The target was a Clostridium type II toxin-antitoxin system toxin of the RelE/ParE family.

Target sequence: MKKTILLTHGVSNALQNKEIYEFDLQLQLFKFLENNWGDLCQEDTELQNSLIKEVDAKLHNRFMGVYKLMKNIEIWIMSEYDYTIDTLIITVLFPHEY

Starting minibinder sequence: QNFLLEAMLAVDKYPPARELLKKNFDEAEKELLDLEEELKSFPDKGEAERRFEEALQKGDAKFLAVKAEAEALVAAANQ

Co-folded model of the target and the binder:
């Protein structure tokens, strides 16, 4: 299974304009890849932690983390498995881009 | 394609490189959060914001050096 990381246009533009910083995004991506969902509510955190333990549940469910960058800027990181290309798609976005 | 983010996925799969990068990011995050808290009491809010922005830019520049070191660990492991 491949993994790929996508940035929305809003996140990409924020990086180019130095409104947010790449090291800050990569820190949150490391948290997501460790199954640390950040500020995700407790109910959803518990559900996602139970789903990640089973292969079928992991592949058939969308996973999400909520994080705060420096300057208190909120981002979301979401994953979804695309079985047509055998790839886990990981997207970094601002909440308003959902 | 974002070449930089694809290199991160390769580093993430190799524990020594991943731990080097994560340790440095955790230390940088702590330093920046501590500075942000300290600057809340700074009288000149414009100057405080400018100093914090400079710290962020400096941290981002340092990130490139740490990342290059992590990538070298991955390359060595693949030899």
């Amino acid at each position: 299974m491949k993994k790929t990381i996508l940035l929305t246009h809003g996140v990409s533009n924020a990086l180019q304009n130095k409104e947010i910083y790449e090291f800050d995004l990569q820190l949150q991506l490391f948290k997501f890849l460790e199954n640390n969902w950040g500020d995700l509510c407790q109910e959803d955190t518990e559900l996602q932690n139970s789903l990640i333990k089973e292969v079928d549940a992991k592949l058939h469910n969308r996973f999400m983390g909520v994080y705060k960058l420096m300057k208190n800027i909120e981002i979301w990181i979401m994953s979804e498995y695309d079985y047509t290309i055998d790839t886990l798609i990981i997207t970094v976005l601002f909440p308003h881009e959902y | 394609q974002n070449f930089l983010l694809e290199a991160m996925l390769a580093v993430d799969k190799y524990p020594p490189a991943r731990e080097l990068l994560k340790k440095n990011f955790d230390e940088a995050e702590k330093e920046l959060l501590d500075l942000e808290e300290e600057l809340k009491s700074f009288p000149d809010k414009g100057e405080a914001e400018r100093r914090f922005e400079e710290a962020l830019q400096k941290g981002d520049a340092k990130f490139l050096a740490v990342k290059a070191e992590a990538e070298a660990l991955v390359a060595a492991a693949n030899q």

All structures and effects on binding were derived from computed predictions, and none was measured.

Checked in silico, E53Y+L56W looked like a downgrade from the starting design. Binder E53 had made a hydrogen bond to target Y21 and a salt bridge to K71, while binder L56 lay among target Y21, F23, M70 and K71. The candidate could not be placed reliably on the target. Crowding and loss of the charge pair were plausible causes, but neither replacement was tested alone.

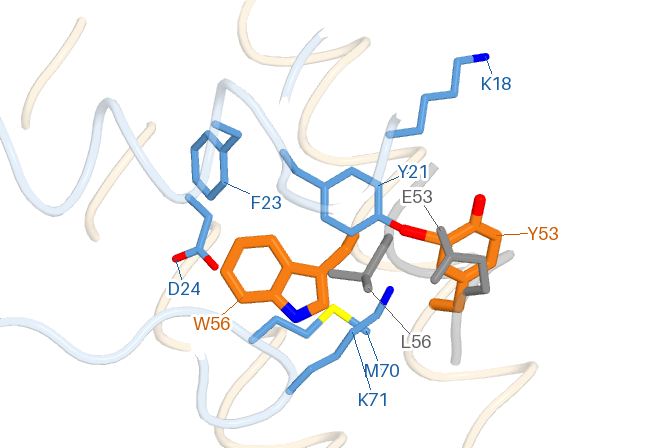
E53Y+L56W is shown near target Y21, F23, M70 and K71, with old side chains gray, new ones orange and target residues blue. Here and below, any dashes link polar atoms that lie close in one sampled model; the text counts only contacts that most of the models share.

L9V+E29L was predicted to weaken binding relative to the starting design. Binder L9 had rested on target strand residues K3, T4 and I5, and binder E29 had touched target L27 and M70 while pairing with K31. Valine shortened the first side chain and leucine removed the charge of the second, but the modelled complex was too uncertain to show which mattered.

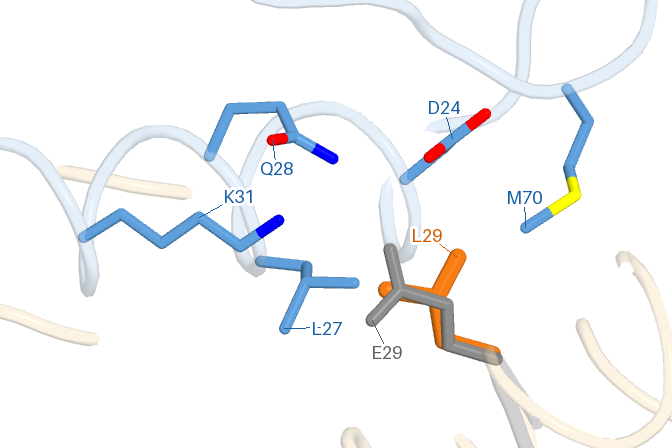
E29L, laid onto the earlier design's pose, is shown with target L27, K31 and M70.

With L33D+Q57E in place, the binder was expected to hold the target as before. Binder D33 gave up leucine's contact with target M70, whereas binder E57 still lay against target Y21. Other contacts with target M70 also lapsed, perhaps offset by gains such as a salt bridge from binder E49 to target K71. The starting design was retained.

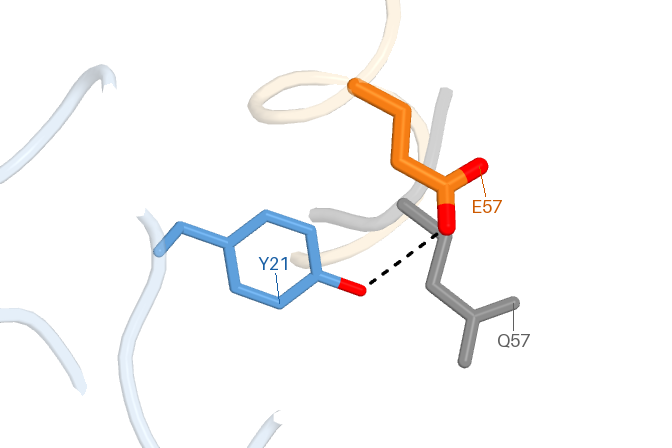
Q57E is shown beside target Y21.

The modelled complex with E29K+K67A was about as tight as that of the starting design, which was kept. Binder K29 still touched target L27 and M70 but formed its salt bridge with D24 instead of K31, suggesting that either charge could find a partner here. Binder A67 lost the salt bridge to target E22 with no evident net cost.

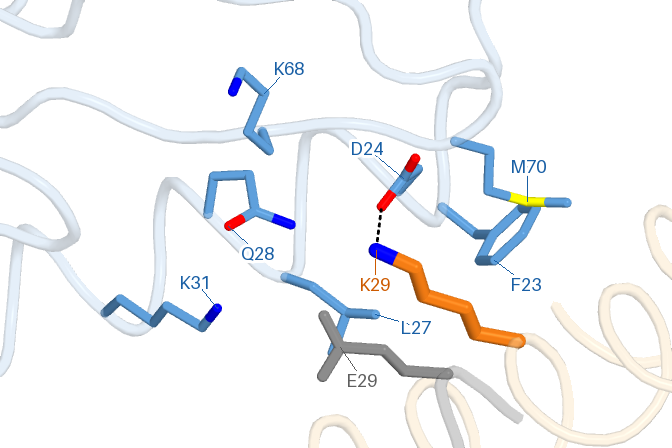
E29K is shown with target F23, D24, L27, K31 and M70.

For L56Y+Q57V, expected binding was on par with the starting design's, and neither replacement was kept. Binder Y56 stayed against target Y21 and M70, trading contacts with F23 and K71 for a hydrogen bond to D24. Binder V57 still touched target Y21. A ring could therefore fit at position 56, possibly helped by its hydroxyl group.

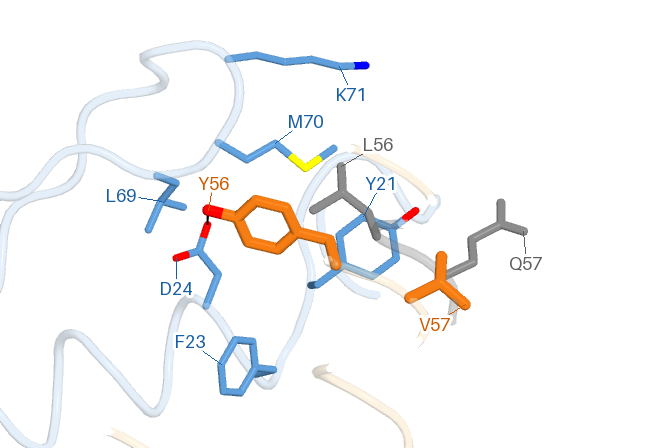
L56Y+Q57V is shown with target Y21, F23, D24, M70 and K71.

In silico, E53W+L56K looked like a large downgrade from the starting design, and no dependable arrangement of the complex emerged. The candidate removed the binder glutamate that had paired with target K71 and put a positive charge where leucine had touched target Y21, F23, M70 and K71. Charge repulsion and poorer nonpolar packing may both have contributed.

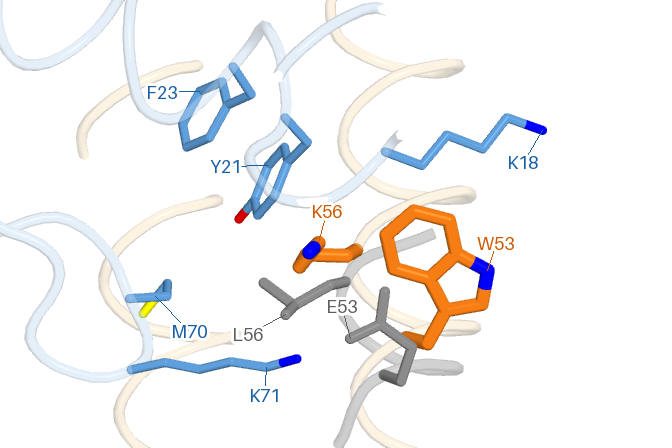
E53W+L56K is shown with target Y21, F23, M70 and K71.

E6P+E29K had essentially no effect on predicted binding and was not carried forward. Proline, at the start of the binder's first helix, removed a hydrogen bond to target T4. Binder K29 again paired with target D24 and lay along L27 and M70, consistent with a long, charged side chain serving both polar and nonpolar roles.

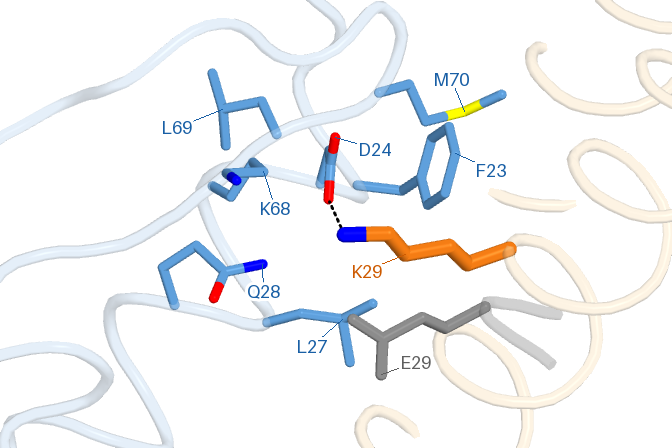
E29K is shown with target D24, L27 and M70.

Once E36D+Q57W was introduced, the binder was predicted to bind as before, so the starting design stood. Binder E36 had only grazed target K71, and the shorter aspartate made no consistent contact. Binder W57 lost glutamine's contact with target Y21 and found no other, suggesting that neither original side chain was essential.

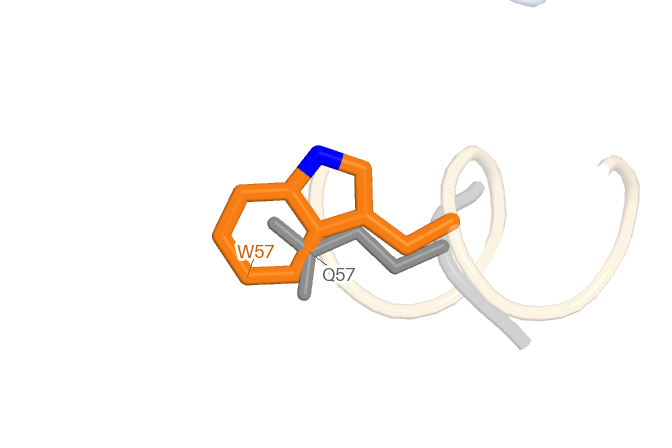
Q57W is shown with the old binder laid onto the new pose and no target residue near enough to draw.

The complex with R18T+L21P was predicted to be less tight than that of the starting design. In the binder's second helix, R18 had brushed target F30 and E34, and L21 had leaned on target F30. The new contacts could not be established. Proline may have disturbed the helix, although its effect was not separated from that of R18T.

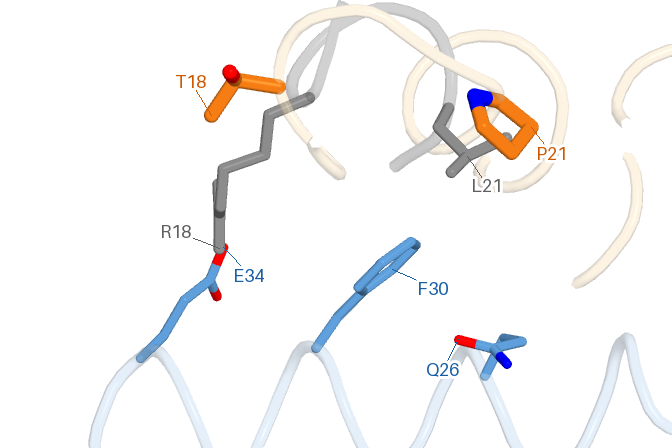
R18T+L21P is shown with target Q26, F30 and E34.

For K22H+E36R, binding was expected to be stronger than the starting design's, making this the best design so far. Binder H22 exchanged a salt bridge with target E34 for a hydrogen bond and settled against target F30. Binder R36, longer than the glutamate it replaced, hydrogen-bonded to the backbone of target M70. Either the ring packing or the added reach could have supplied the gain.

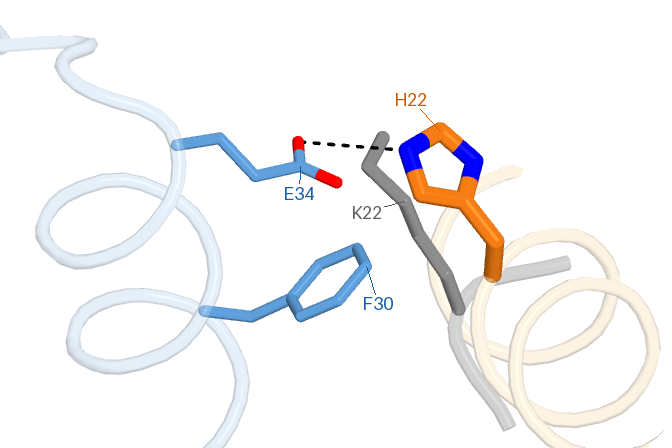
K22H is shown with target F30 and E34.

Checked computationally on this new background, F25N+E53D looked like an even trade and was set aside. Binder N25 kept contacts with target F23 and L27 but lost Q26 and F30. Binder D53 preserved the salt bridge to target K71 while letting go of Y21. The contacts did not explain why so much lost packing cost so little.

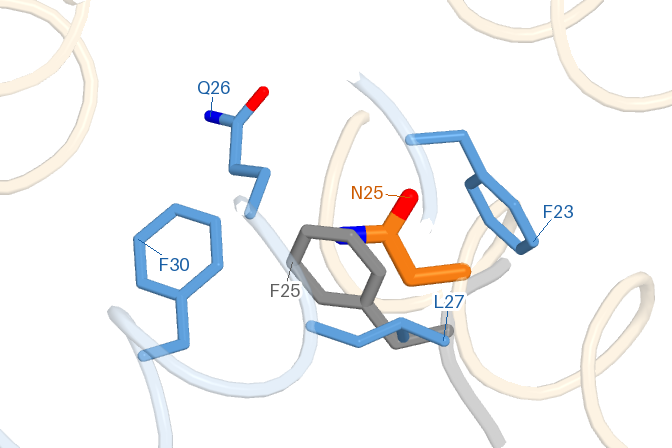
F25N is shown with target F23, Q26, L27 and F30.

E29D+E53F greatly weakened predicted binding relative to the best design so far and left the binder's placement unresolved. The shorter binder D29 may have struggled to reach target L27, K31 and M70, while binder F53 could provide neither the hydrogen bond to target Y21 nor the salt bridge to K71.

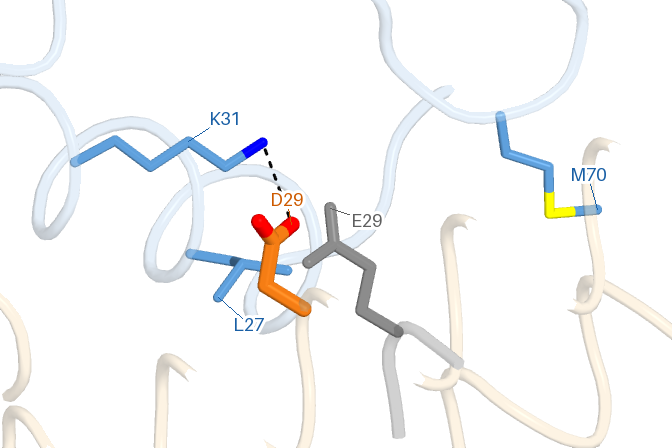
E29D is shown with target L27, K31 and M70.

With M8F+D60I, the binder was modelled as binding far more loosely than the best design so far. Binder residue 8 moved from target Q26 to F30, L33 and E34. Binder I60 still touched target F23 but lost aspartate's hydrogen bonds to the backbone of target E22 and F23. The binder also shifted, and its R36 and E53 lost hydrogen bonds, so the added nonpolar bulk apparently did not repay the polar losses.

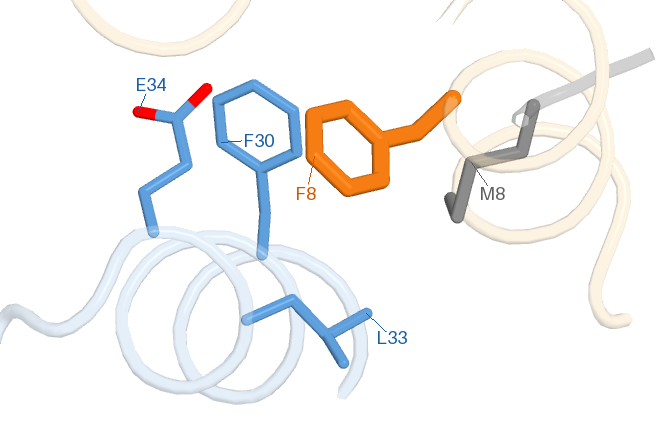
M8F is shown with target F30, L33 and E34, with the old binder laid onto the new pose.

The complex with L9V+D60N was predicted to be tighter than that of the best design so far, and both replacements were kept. Binder V9 still touched target K3, and binder N60 retained packing against target Y21 and F23 and a hydrogen bond to the F23 backbone. Binder M8 gained contact with target I5, and binder D12 paired with target K3, which may have helped. In hindsight, E29L seemed the likelier liability in L9V+E29L, although the backgrounds differed.

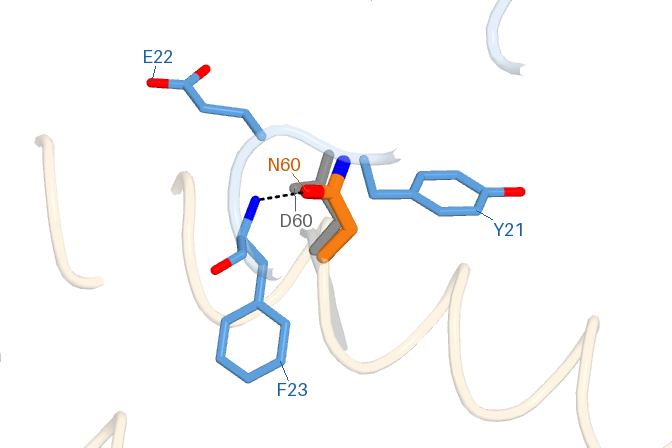
D60N is shown with target Y21, E22 and F23.

For D12V+G59V, expected binding was stronger again, and the candidate became the best design so far. Binder V12 gave up the salt bridge to target K3 and packed against target F30 and L33. Binder V59 reached target F23, where glycine had offered no side chain. Both valines covered nonpolar surface, a likely source of their joint benefit.

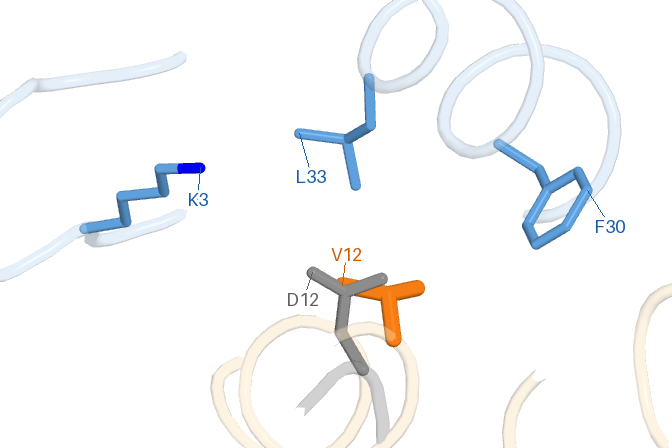
D12V is shown with target K3, F30 and L33.

In silico, Q1G+A10D looked no different from the best design so far and was not adopted. Binder residue 1 only skimmed target H9 in either form, and binder residue 10 made no lasting contact before or after. Both positions appeared peripheral to the interface.

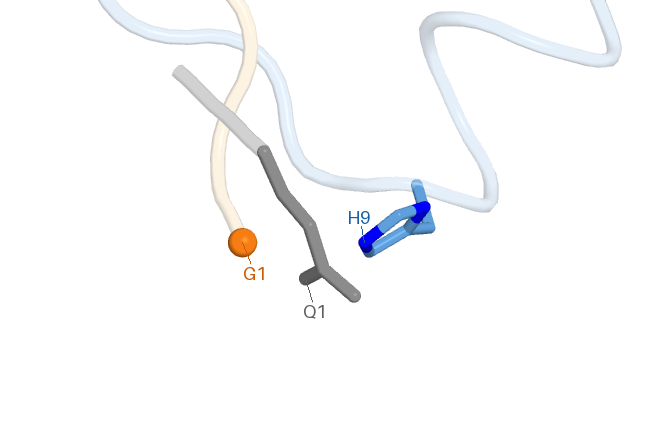
Q1G is shown beside target H9.

N2L+N60F was predicted to weaken binding sharply relative to the best design so far. Binder residue 2 moved from target L6 to L7, and the backbone hydrogen bond between binder L5 and target I5 disappeared. Binder F60 lay against target E22 and F23 but could not reproduce asparagine's hydrogen bonds to their backbone. That loss echoed D60I, although disturbed pairing with the target strand could also have been responsible.

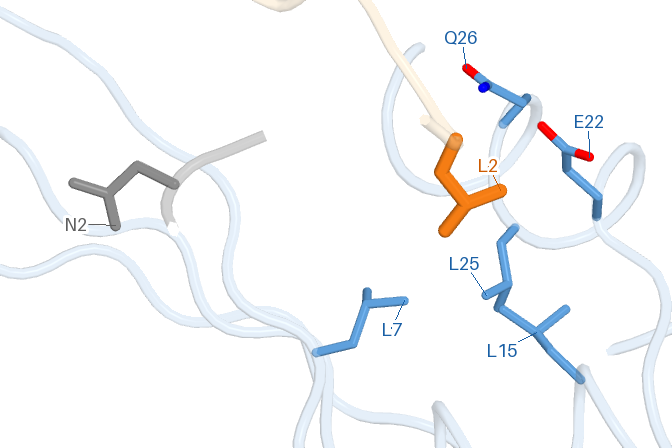
N2L is shown with target L7, L15, E22, L25 and Q26, with the old binder laid onto the new pose.

With L32Y+K67H, the binder was expected to hold the target far more loosely than the best design so far. Binder Y32 gained a hydrogen bond to the backbone of target M70 but lost leucine's contact with target F23. Binder H67 lost the salt bridge to target E22, and binder L5 lost its backbone bond to target I5. Because an earlier candidate had tolerated K67A, tyrosine was the more likely cause, though it was not isolated.

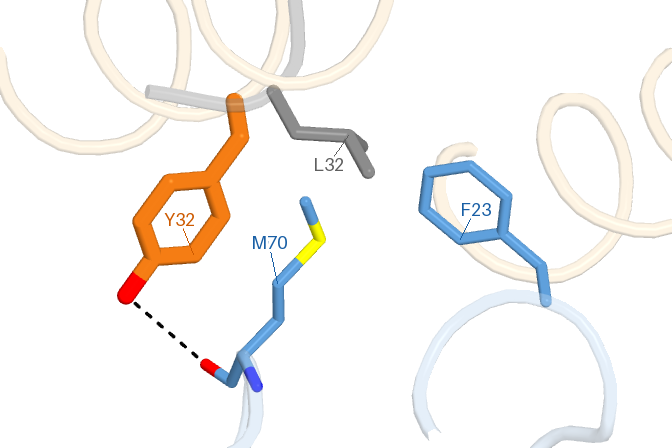
L32Y is shown with target F23 and M70.

The best design overall carried K22H+E36R, L9V+D60N and D12V+G59V, and its predicted binding was far stronger than the starting design's.

Final sequence: QNFLLEAMVAVVKYPPARELLHKNFDEAEKELLDLREELKSFPDKGEAERRFEEALQKVNAKFLAVKAEAEALVAAANQ

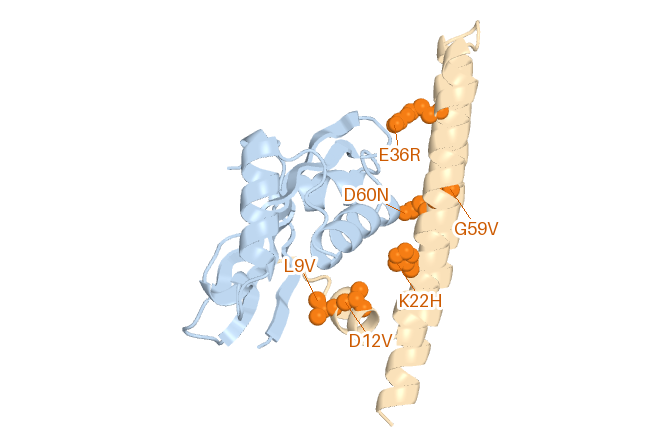
The final complex is shown with the target pale blue, the binder pale orange and side chains that differ from the start as orange spheres.

Taken together, the predictions favored nonpolar coverage of target F23, L27, F30, L33 and M70. In the confidently modelled final complex, binder M8, V12 and H22 met target F30; binder F25, A28, L32, V59 and F63 surrounded target F23; and binder L32, L33, F52 and L56 covered target M70. Compact hydrophobic side chains suited binder positions 9, 12 and 59, and histidine suited 22. The binder's N-terminal loop also paired with the target strand, through backbone hydrogen bonds from binder F3 and L5 to target L7 and I5.

Around this surface, the predictions favored a small polar residue, preferably asparagine, at binder position 60 to bond with the backbone of target E22 and F23, and arginine at 36 to reach the backbone of target M70. They also favored an acid at binder position 53, facing target K71, and a long side chain of either charge at 29. Binder positions 1, 10 and 57 were permissive. Candidates fared worse with aromatics at 53, bulky hydrophobic residues at 60, leucine or aspartate at 29, lysine or tryptophan at 56, tyrosine at 32 or proline at 21. Because every candidate carried paired replacements, these preferences for individual positions remained inferences.